Target, a DUF6817 domain-containing protein from Actinomycetes: MQQFVAMLESRGARKIRHPGGDLLAHLTRVAHLLESWGADGDLCVAGLCHACYGTDEFGVDLFDSARRDELTLVIGHRAEALVYVYAACDRKHVFPQLGRQNPVEFRDRFTDTTRLMPTADLNRFMELTAANELDLVRHNTEFKEQHGHGLLDLFTRTRKLLSAAAWRDCQELLET

Starting design, a 64-residue minibinder: SSASPTPARQAELRALFAEFIARNRDRPDIRNQFLIWSVANGFTPDEQSFAVDLMLAWLKENGR

Backbone model:
């Protein structure tokens, strides 16, 4: 884990402002939260690296999504696949389907293509999503005020895709 | 948004990489050692991309 933190720092993650301090602090907290929920090593590393290609909602790119072999070399195929899927997710297309449709049609915003998403991938995607969104809820009062109700609805509809620990934290942080 | 390293800098990077390989080729954790090495050298993004290409080529040539 420390070698990945050093890599992210060398790419400027500590210099980017983010709720709760800087982007590196945010990424580290997300990885720790996933670990506290019992996530495996690949999912924890994906949490630490989830912003490497940016996201639909956060337009920073520490690595080039056209050069996926670079991040893959460092974190491995399984962790990088999770980072890619999280970054590539067209949220306006995908999020309305979560907990309402099976199979989920995943739209990749980098390639403008779609594919059906296996349930196993949905479990890991939702766990990562919960860890990231809950960190924002904890460290950004305006974000919680603007988005907390919608996030509670999302995680309620998808609670069976979340670990018990993740669902418990969702309930505790996102008003009833 | 980055340019390739200059030819002179590329030659320096190839030499640094050769030294890295000489020290590390027999390590099963060579990918982790490559990450540590590249961070320790403080490469720019263009230099890091060039070094990654060297590492990928070496891994392919050596069946790893």
């Amino acid at each position: 884990m420390q070698q990945f933190v050093a890599m992210l720092e060398s790419r400027g993650a500590r210099k980017i402002r983010h709720p709760g301090g800087d982007l590196l602090a945010h990424l580290t907290r997300v990885a720790h939260l996933l670990e506290s929920w019992g996530a495996d090593g690949d999912l924890c590393v994906a949490g630490l690296c989830h912003a490497c290609y940016g996201t639909d909602e956060f337009g920073v790119d520490l690595f080039d999504s056209a050069r996926r072999d670079e991040l893959t070399l460092v974190i491995g195929h399984r962790a990088e696949a999770l980072v890619y899927v999280y970054a590539a997710c067209d949220r306006k297309h995908v999020f309305p389907q979560l907990g309402r449709q099976n199979p989920v049609e995943f739209r990749d915003r980098f390639t403008d293509t779609t594919r059906l998403m296996p349930t196993a991938d949905l479990n890991r995607f939702m766990e990562l999503t919960a860890a990231n969104e809950l960190d924002l809820v904890r460290h950004n009062t305006e974000f919680k005020e603007q988005h907390g109700h919608g996030l509670l609805d999302l995680f309620t509809r998808t609670r069976k895709l979340l670990s018990a620990a993740a669902w418990r934290d969702c309930q505790e942080l996102l008003e009833t | 948004s980055s340019a390739s390293p200059t030819p002179a800098r590329q030659a320096e990077l190839r030499a640094l990489f050769a030294e890295f390989i000489a020290r590390n080729r027999d390590r099963p954790d060579i990918r982790n050692q490559f990450l540590i090495w590249s961070v320790a050298n403080g490469f720019t993004p263009d230099e890091q991309s060039f070094a990654v290409d060297l590492m990928l080529a070496w891994l392919k040539e050596n069946g790893r």

The site spans two helical stretches of the target and a nearby loop. Binder helix 2 sets Leu35 against target Gln3, Phe4, Met7 and Val74, and Val39 against target Ala6 and Met7. Binder Arg31 and Phe34, with Val52 and Met55 of helix 3, gather around target Leu73. Also on helix 3, Ser49 and Asp53 make polar contacts with target Arg67, and Leu56 rests on target Asp69. All structures and outcomes here are computed predictions about the interface, not measurements.

Each round mutates the parent sequence, the best design so far. What does N32Y, in binder helix 2, do?

The variant is expected to be a weaker binder, so the parent sequence stays. Binder Asn32 only grazes target Gln3, and with tyrosine the binder cannot be placed reliably. The ring may be too bulky for this edge of the site.

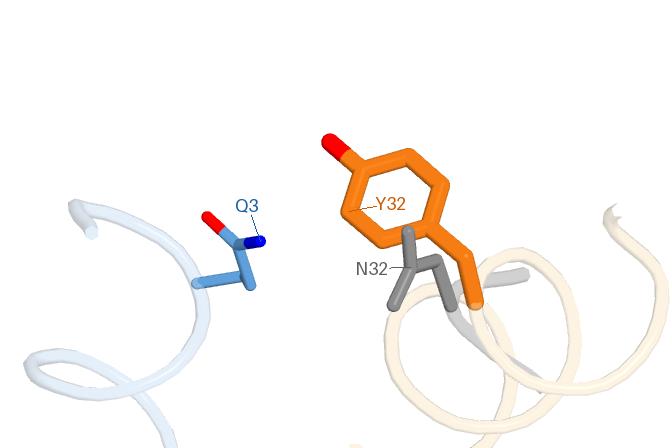
N32Y beside target Gln3, with the old side chain in gray, the new one in orange and the target in blue. The close-ups each come from a single predicted structure, whose polar contacts are dashed; the text goes by what most predictions agree on, which may be fewer bonds.

How does S49D, in helix 3, fare?

A much weaker binder is expected, and the mutation is dropped. Binder Ser49 hydrogen-bonds to target Arg67, whereas the aspartate variant finds no dependable binding position. Aspartate could in principle pair with arginine, but nearby target Glu70 may repel it.

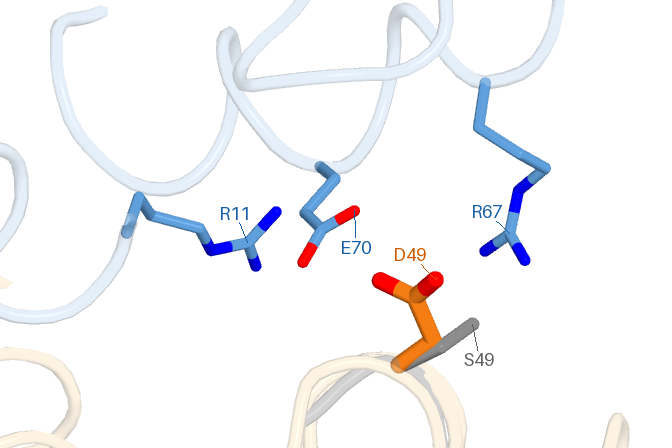
S49D laid onto the earlier design's pose, near target Arg11, Arg67 and Glu70.

What follows from S2R, in the binder's N-terminal loop?

This is expected to be a stronger binder, and it becomes the parent sequence. Binder Ser2 has no lasting contact, while arginine brushes target Asp64 and Glu70. Binder Ser49 also gains a hydrogen bond to target Glu70. A positive charge plausibly suits this acidic patch.

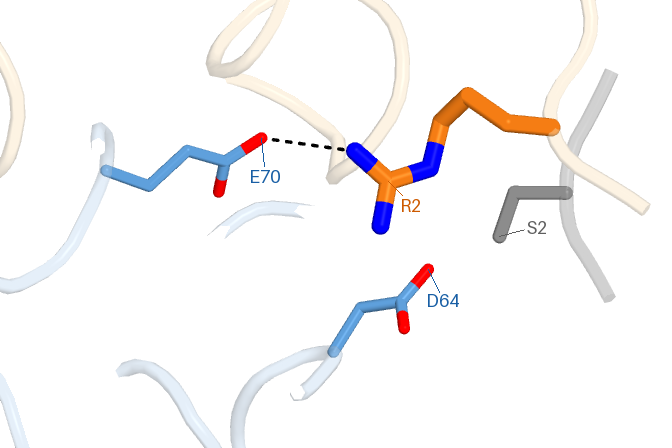
S2R with target Asp64 and Glu70.

What happens when R2Y in the loop, I36S in helix 2, and S49Y and L56S in helix 3 come together?

The result is expected to be a far weaker binder and is discarded. In the parent sequence, Arg2 lightly touches target Asp64 and Glu70, Ile36 grazes target Gln3, Ser49 hydrogen-bonds to target Glu70, and Leu56 lies against target Asp69. The variant has no trustworthy placement, and no single mutation can be blamed.

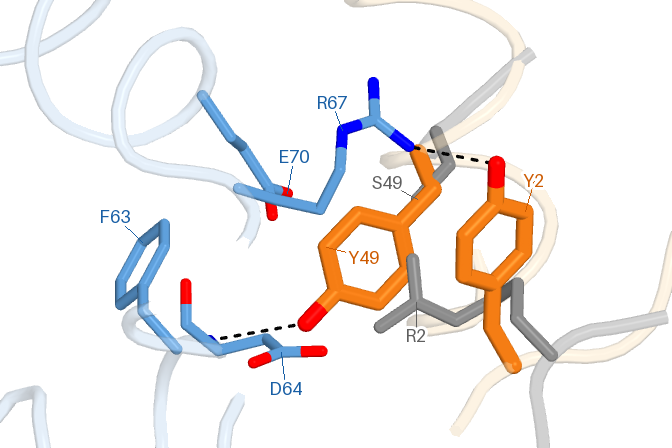
S49Y and R2Y with target Phe63, Asp64, Arg67 and Glu70.

What about the loop mutations A3K, T6S and F43L, with N32E in helix 2?

A stronger binder is expected, and all four are carried forward. The loop positions make no steady target contact before or after. Binder Glu32 keeps the asparagine's hydrogen bond to target Gln3 but not its packing. Elsewhere, binder Gln48 gains a hydrogen bond to target Ser10, and binder Arg2 gains one to the backbone of target Leu62, despite nearing the like charge of target Arg11. The credit belongs to the set as a whole.

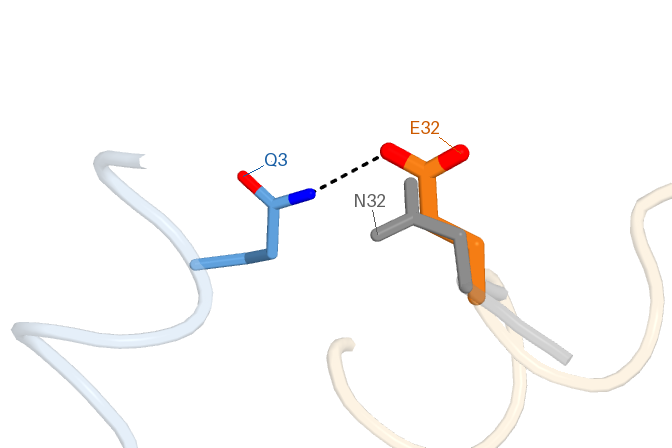
N32E with target Gln3.

How does the design respond to F34W in helix 2, plus Q48R, D53Y and L56D in helix 3?

It is expected to be a much weaker binder, so none is kept. In the parent sequence, Phe34 and Leu56 meet target Leu73, Gln48 hydrogen-bonds to target Ser10 and Arg11, and Asp53 forms a salt bridge with target Arg67. No convincing complex emerges afterward. Repulsion may contribute, since binder Arg48 would face target Arg11 and binder Asp56 would face target Asp69.

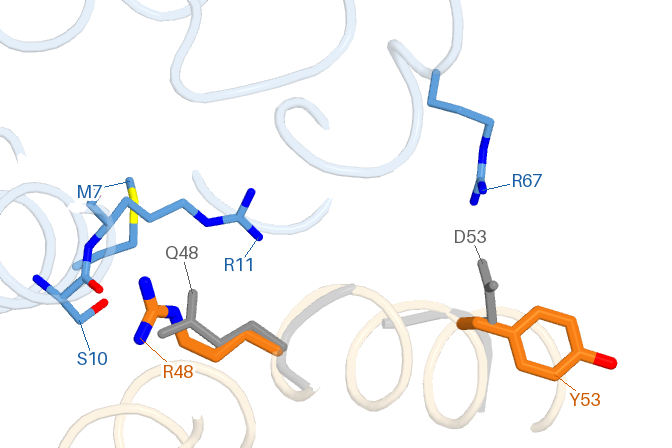
Q48R and D53Y laid onto the earlier design's pose, with target Met7, Ser10, Arg11 and Arg67.

What does F34W do alone?

It too is expected to give a far weaker binder, and phenylalanine stays. Binder Phe34 sits against target Leu73, but tryptophan leaves the binding position uncertain. The larger ring probably does not fit, which could suffice to explain the previous round.

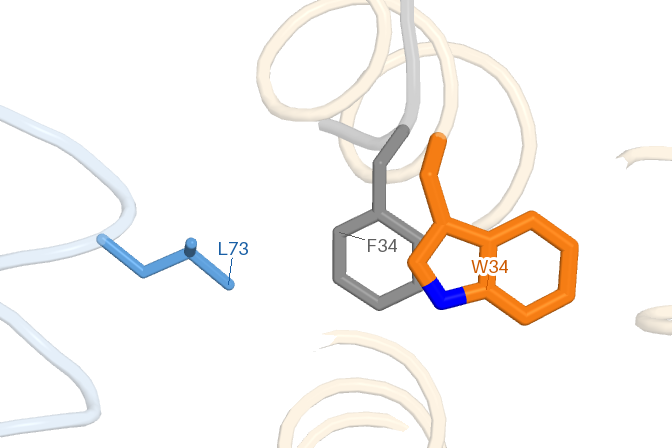
F34W with target Leu73.

What is the effect of L35A, in helix 2?

The expectation is a much weaker binder, so leucine remains. Binder Leu35 reaches target Gln3, Phe4, Met7 and Val74, while alanine retains only Val74. Binder Ile36 now leans on target Gln3, but binder Arg2 loses its bond to target Leu62. Alanine likely leaves a largely hydrophobic hollow unfilled.

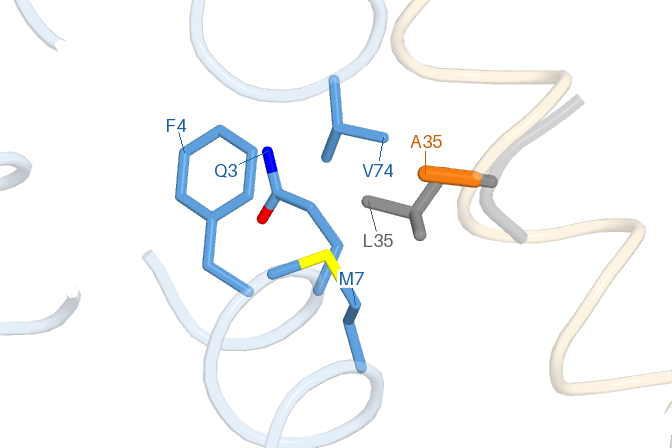
L35A with target Gln3, Phe4, Met7 and Val74.

How does S49L, in helix 3, compare with the parent sequence?

It is expected to be a far weaker binder and is set aside. Here binder Ser49 only skims target Arg11 and Glu70. Leucine presses against target Arg67 and Glu70, and binder Gln48 loses its hydrogen bond to target Ser10. Together with S49D, this suggests that these charged surroundings suit a small, neutral, polar side chain.

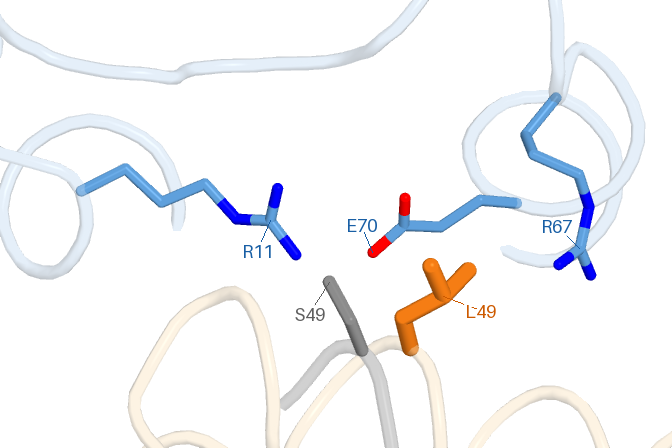
S49L with target Arg11, Arg67 and Glu70.

What comes of V52A, in the same helix?

A much stronger binder is expected, making this the new parent sequence. Binder Val52 packs against target Glu70 and Leu73, which alanine scarcely reaches, while binder Pro45 gains contact with target Arg11. The smaller side chain may let helix 3 settle more comfortably onto the target.

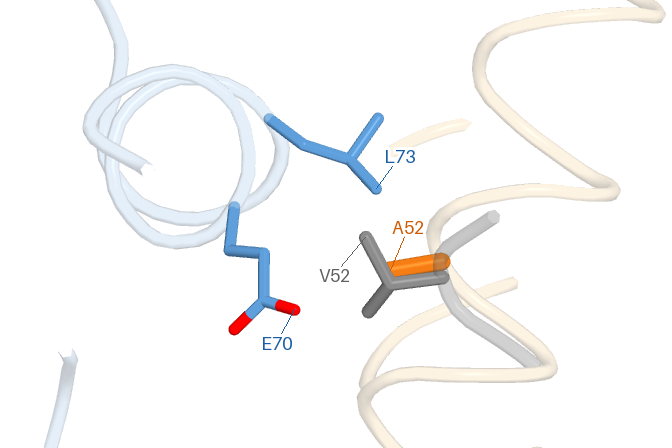
V52A with target Glu70 and Leu73.

What if helix 3 takes Q48F, D53E, L56A and K60R at once?

The variant is expected to be a weaker binder and is not adopted. Binder position 48 trades hydrogen bonds with target Ser10 and Arg11 for contact with target Val74. Binder Glu53 loses the salt bridge to target Arg67, binder Ala56 leaves target Asp69 and Leu73, and position 60 has no steady contact either way. Binder Pro45 also leaves target Arg11. New packing by binder Arg2 and Glu32 apparently cannot compensate.

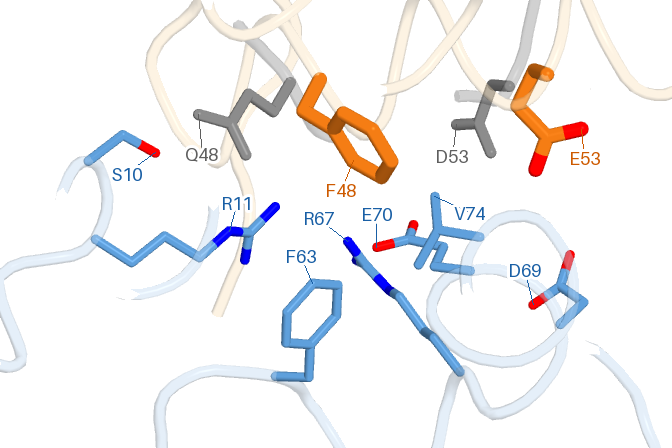
Q48F and D53E with target residues including Ser10, Arg11, Arg67 and Val74.

Where does R31M, in helix 2, lead?

It is expected to make a much weaker binder, so arginine is retained. Binder Arg31 lies against target Leu73, and the methionine variant cannot be positioned with confidence. That contact alone does not explain the result, since methionine should also suit a leucine neighbor.

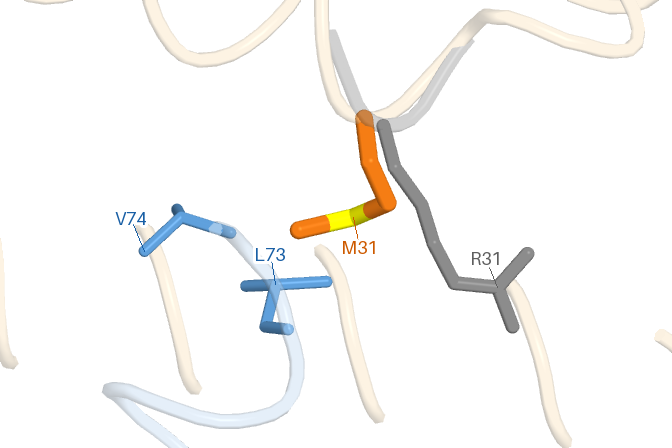
R31M laid onto the earlier design's pose, with target Leu73 and Val74.

What does L59Y, in helix 3, bring?

A weaker binder is expected, and the parent sequence stands. Binder Leu59 hardly reaches target Leu73, whereas tyrosine packs against it. The contacts do not explain the decline, but they show that added packing need not help.

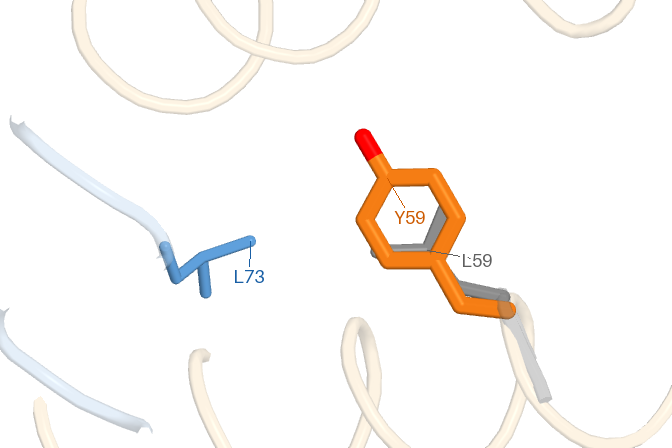
L59Y with target Leu73.

How do R31A and E32N in helix 2 combine with A52V and L56V in helix 3?

They are expected to yield a far weaker binder and are all dropped. In the parent sequence, Arg31 and Leu56 rest on target Leu73, Ala52 grazes it, and Glu32 hydrogen-bonds to target Gln3. The variant has no reliable bound arrangement. Earlier rounds cast suspicion on binder positions 31 and 52, though neither is isolated here.

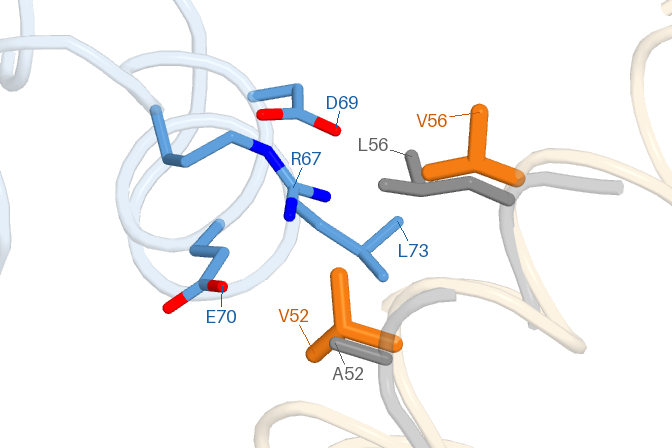
A52V and L56V with target Arg67, Asp69, Glu70 and Leu73.

What results from E32S, in helix 2?

Binding is expected to be about the same, and the parent sequence keeps glutamate. Serine gives up the hydrogen bond from binder Glu32 to target Gln3 without a replacement, suggesting that this bond contributes little.

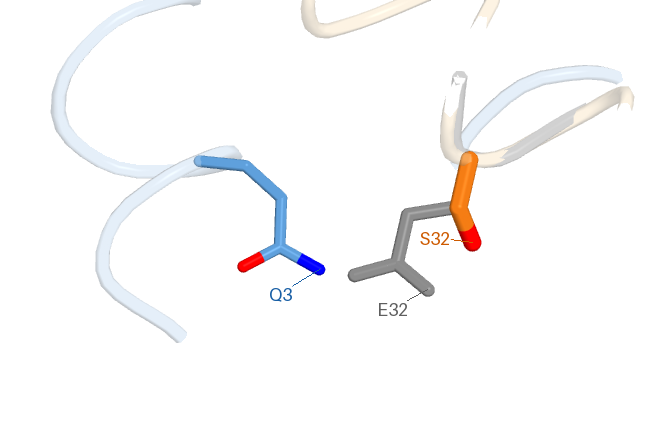
E32S with target Gln3.

How does V39A, in helix 2, turn out?

This is expected to be a much weaker binder, so valine stays. Binder Val39 covers target Ala6 and Met7, while alanine holds no steady contact, and binder Pro45 loses target Arg11. Valine's bulk probably anchors this end of the interface.

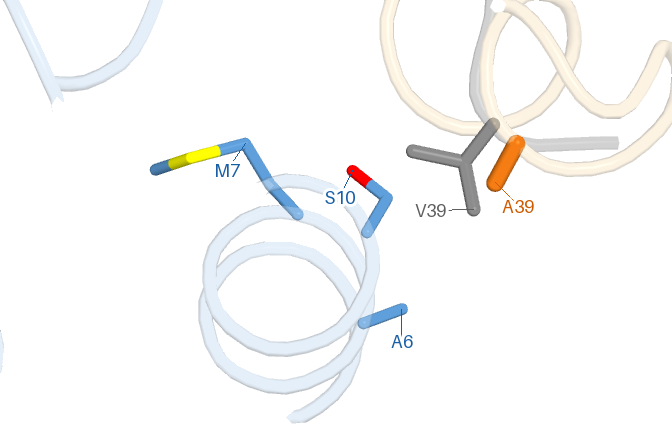
V39A with target Ala6, Met7 and Ser10.

The best design carries S2R, A3K, T6S, N32E, F43L and V52A. It has a confidently predicted interface and is expected to be a much stronger binder than the start.

Final sequence: SRKSPSPARQAELRALFAEFIARNRDRPDIREQFLIWSVANGLTPDEQSFAADLMLAWLKENGR

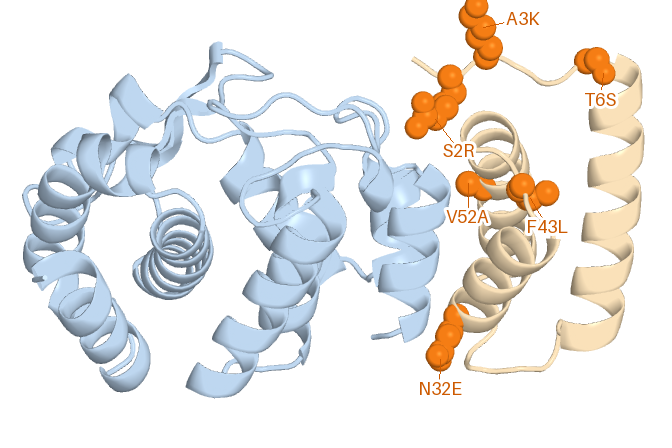
The final complex, with the target in pale blue, the binder in pale orange and side chains that differ from the start as orange spheres.

The predictions favor a closely fitted hydrophobic center: binder Leu35 and Val39 over the patch around target Met7, and binder Arg31, Phe34, Met55 and Leu56 around target Leu73, although Met55 is never varied and Leu56 never alone. Binder position 52 does better with alanine than valine. Around that center, they favor arginine at binder position 2 and a small, neutral serine at 49 near target Glu70. The best design also pairs binder Gln48 with target Ser10 and Arg11, and binder Asp53 with target Arg67, though both are tested only in combinations. Binder position 32 accepts glutamate or serine.

On the binder, the predictions argue against trimming 35 or 39 to alanine, methionine at 31, tryptophan at 34, tyrosine at 32 or 59, and acidic or bulky side chains at 49.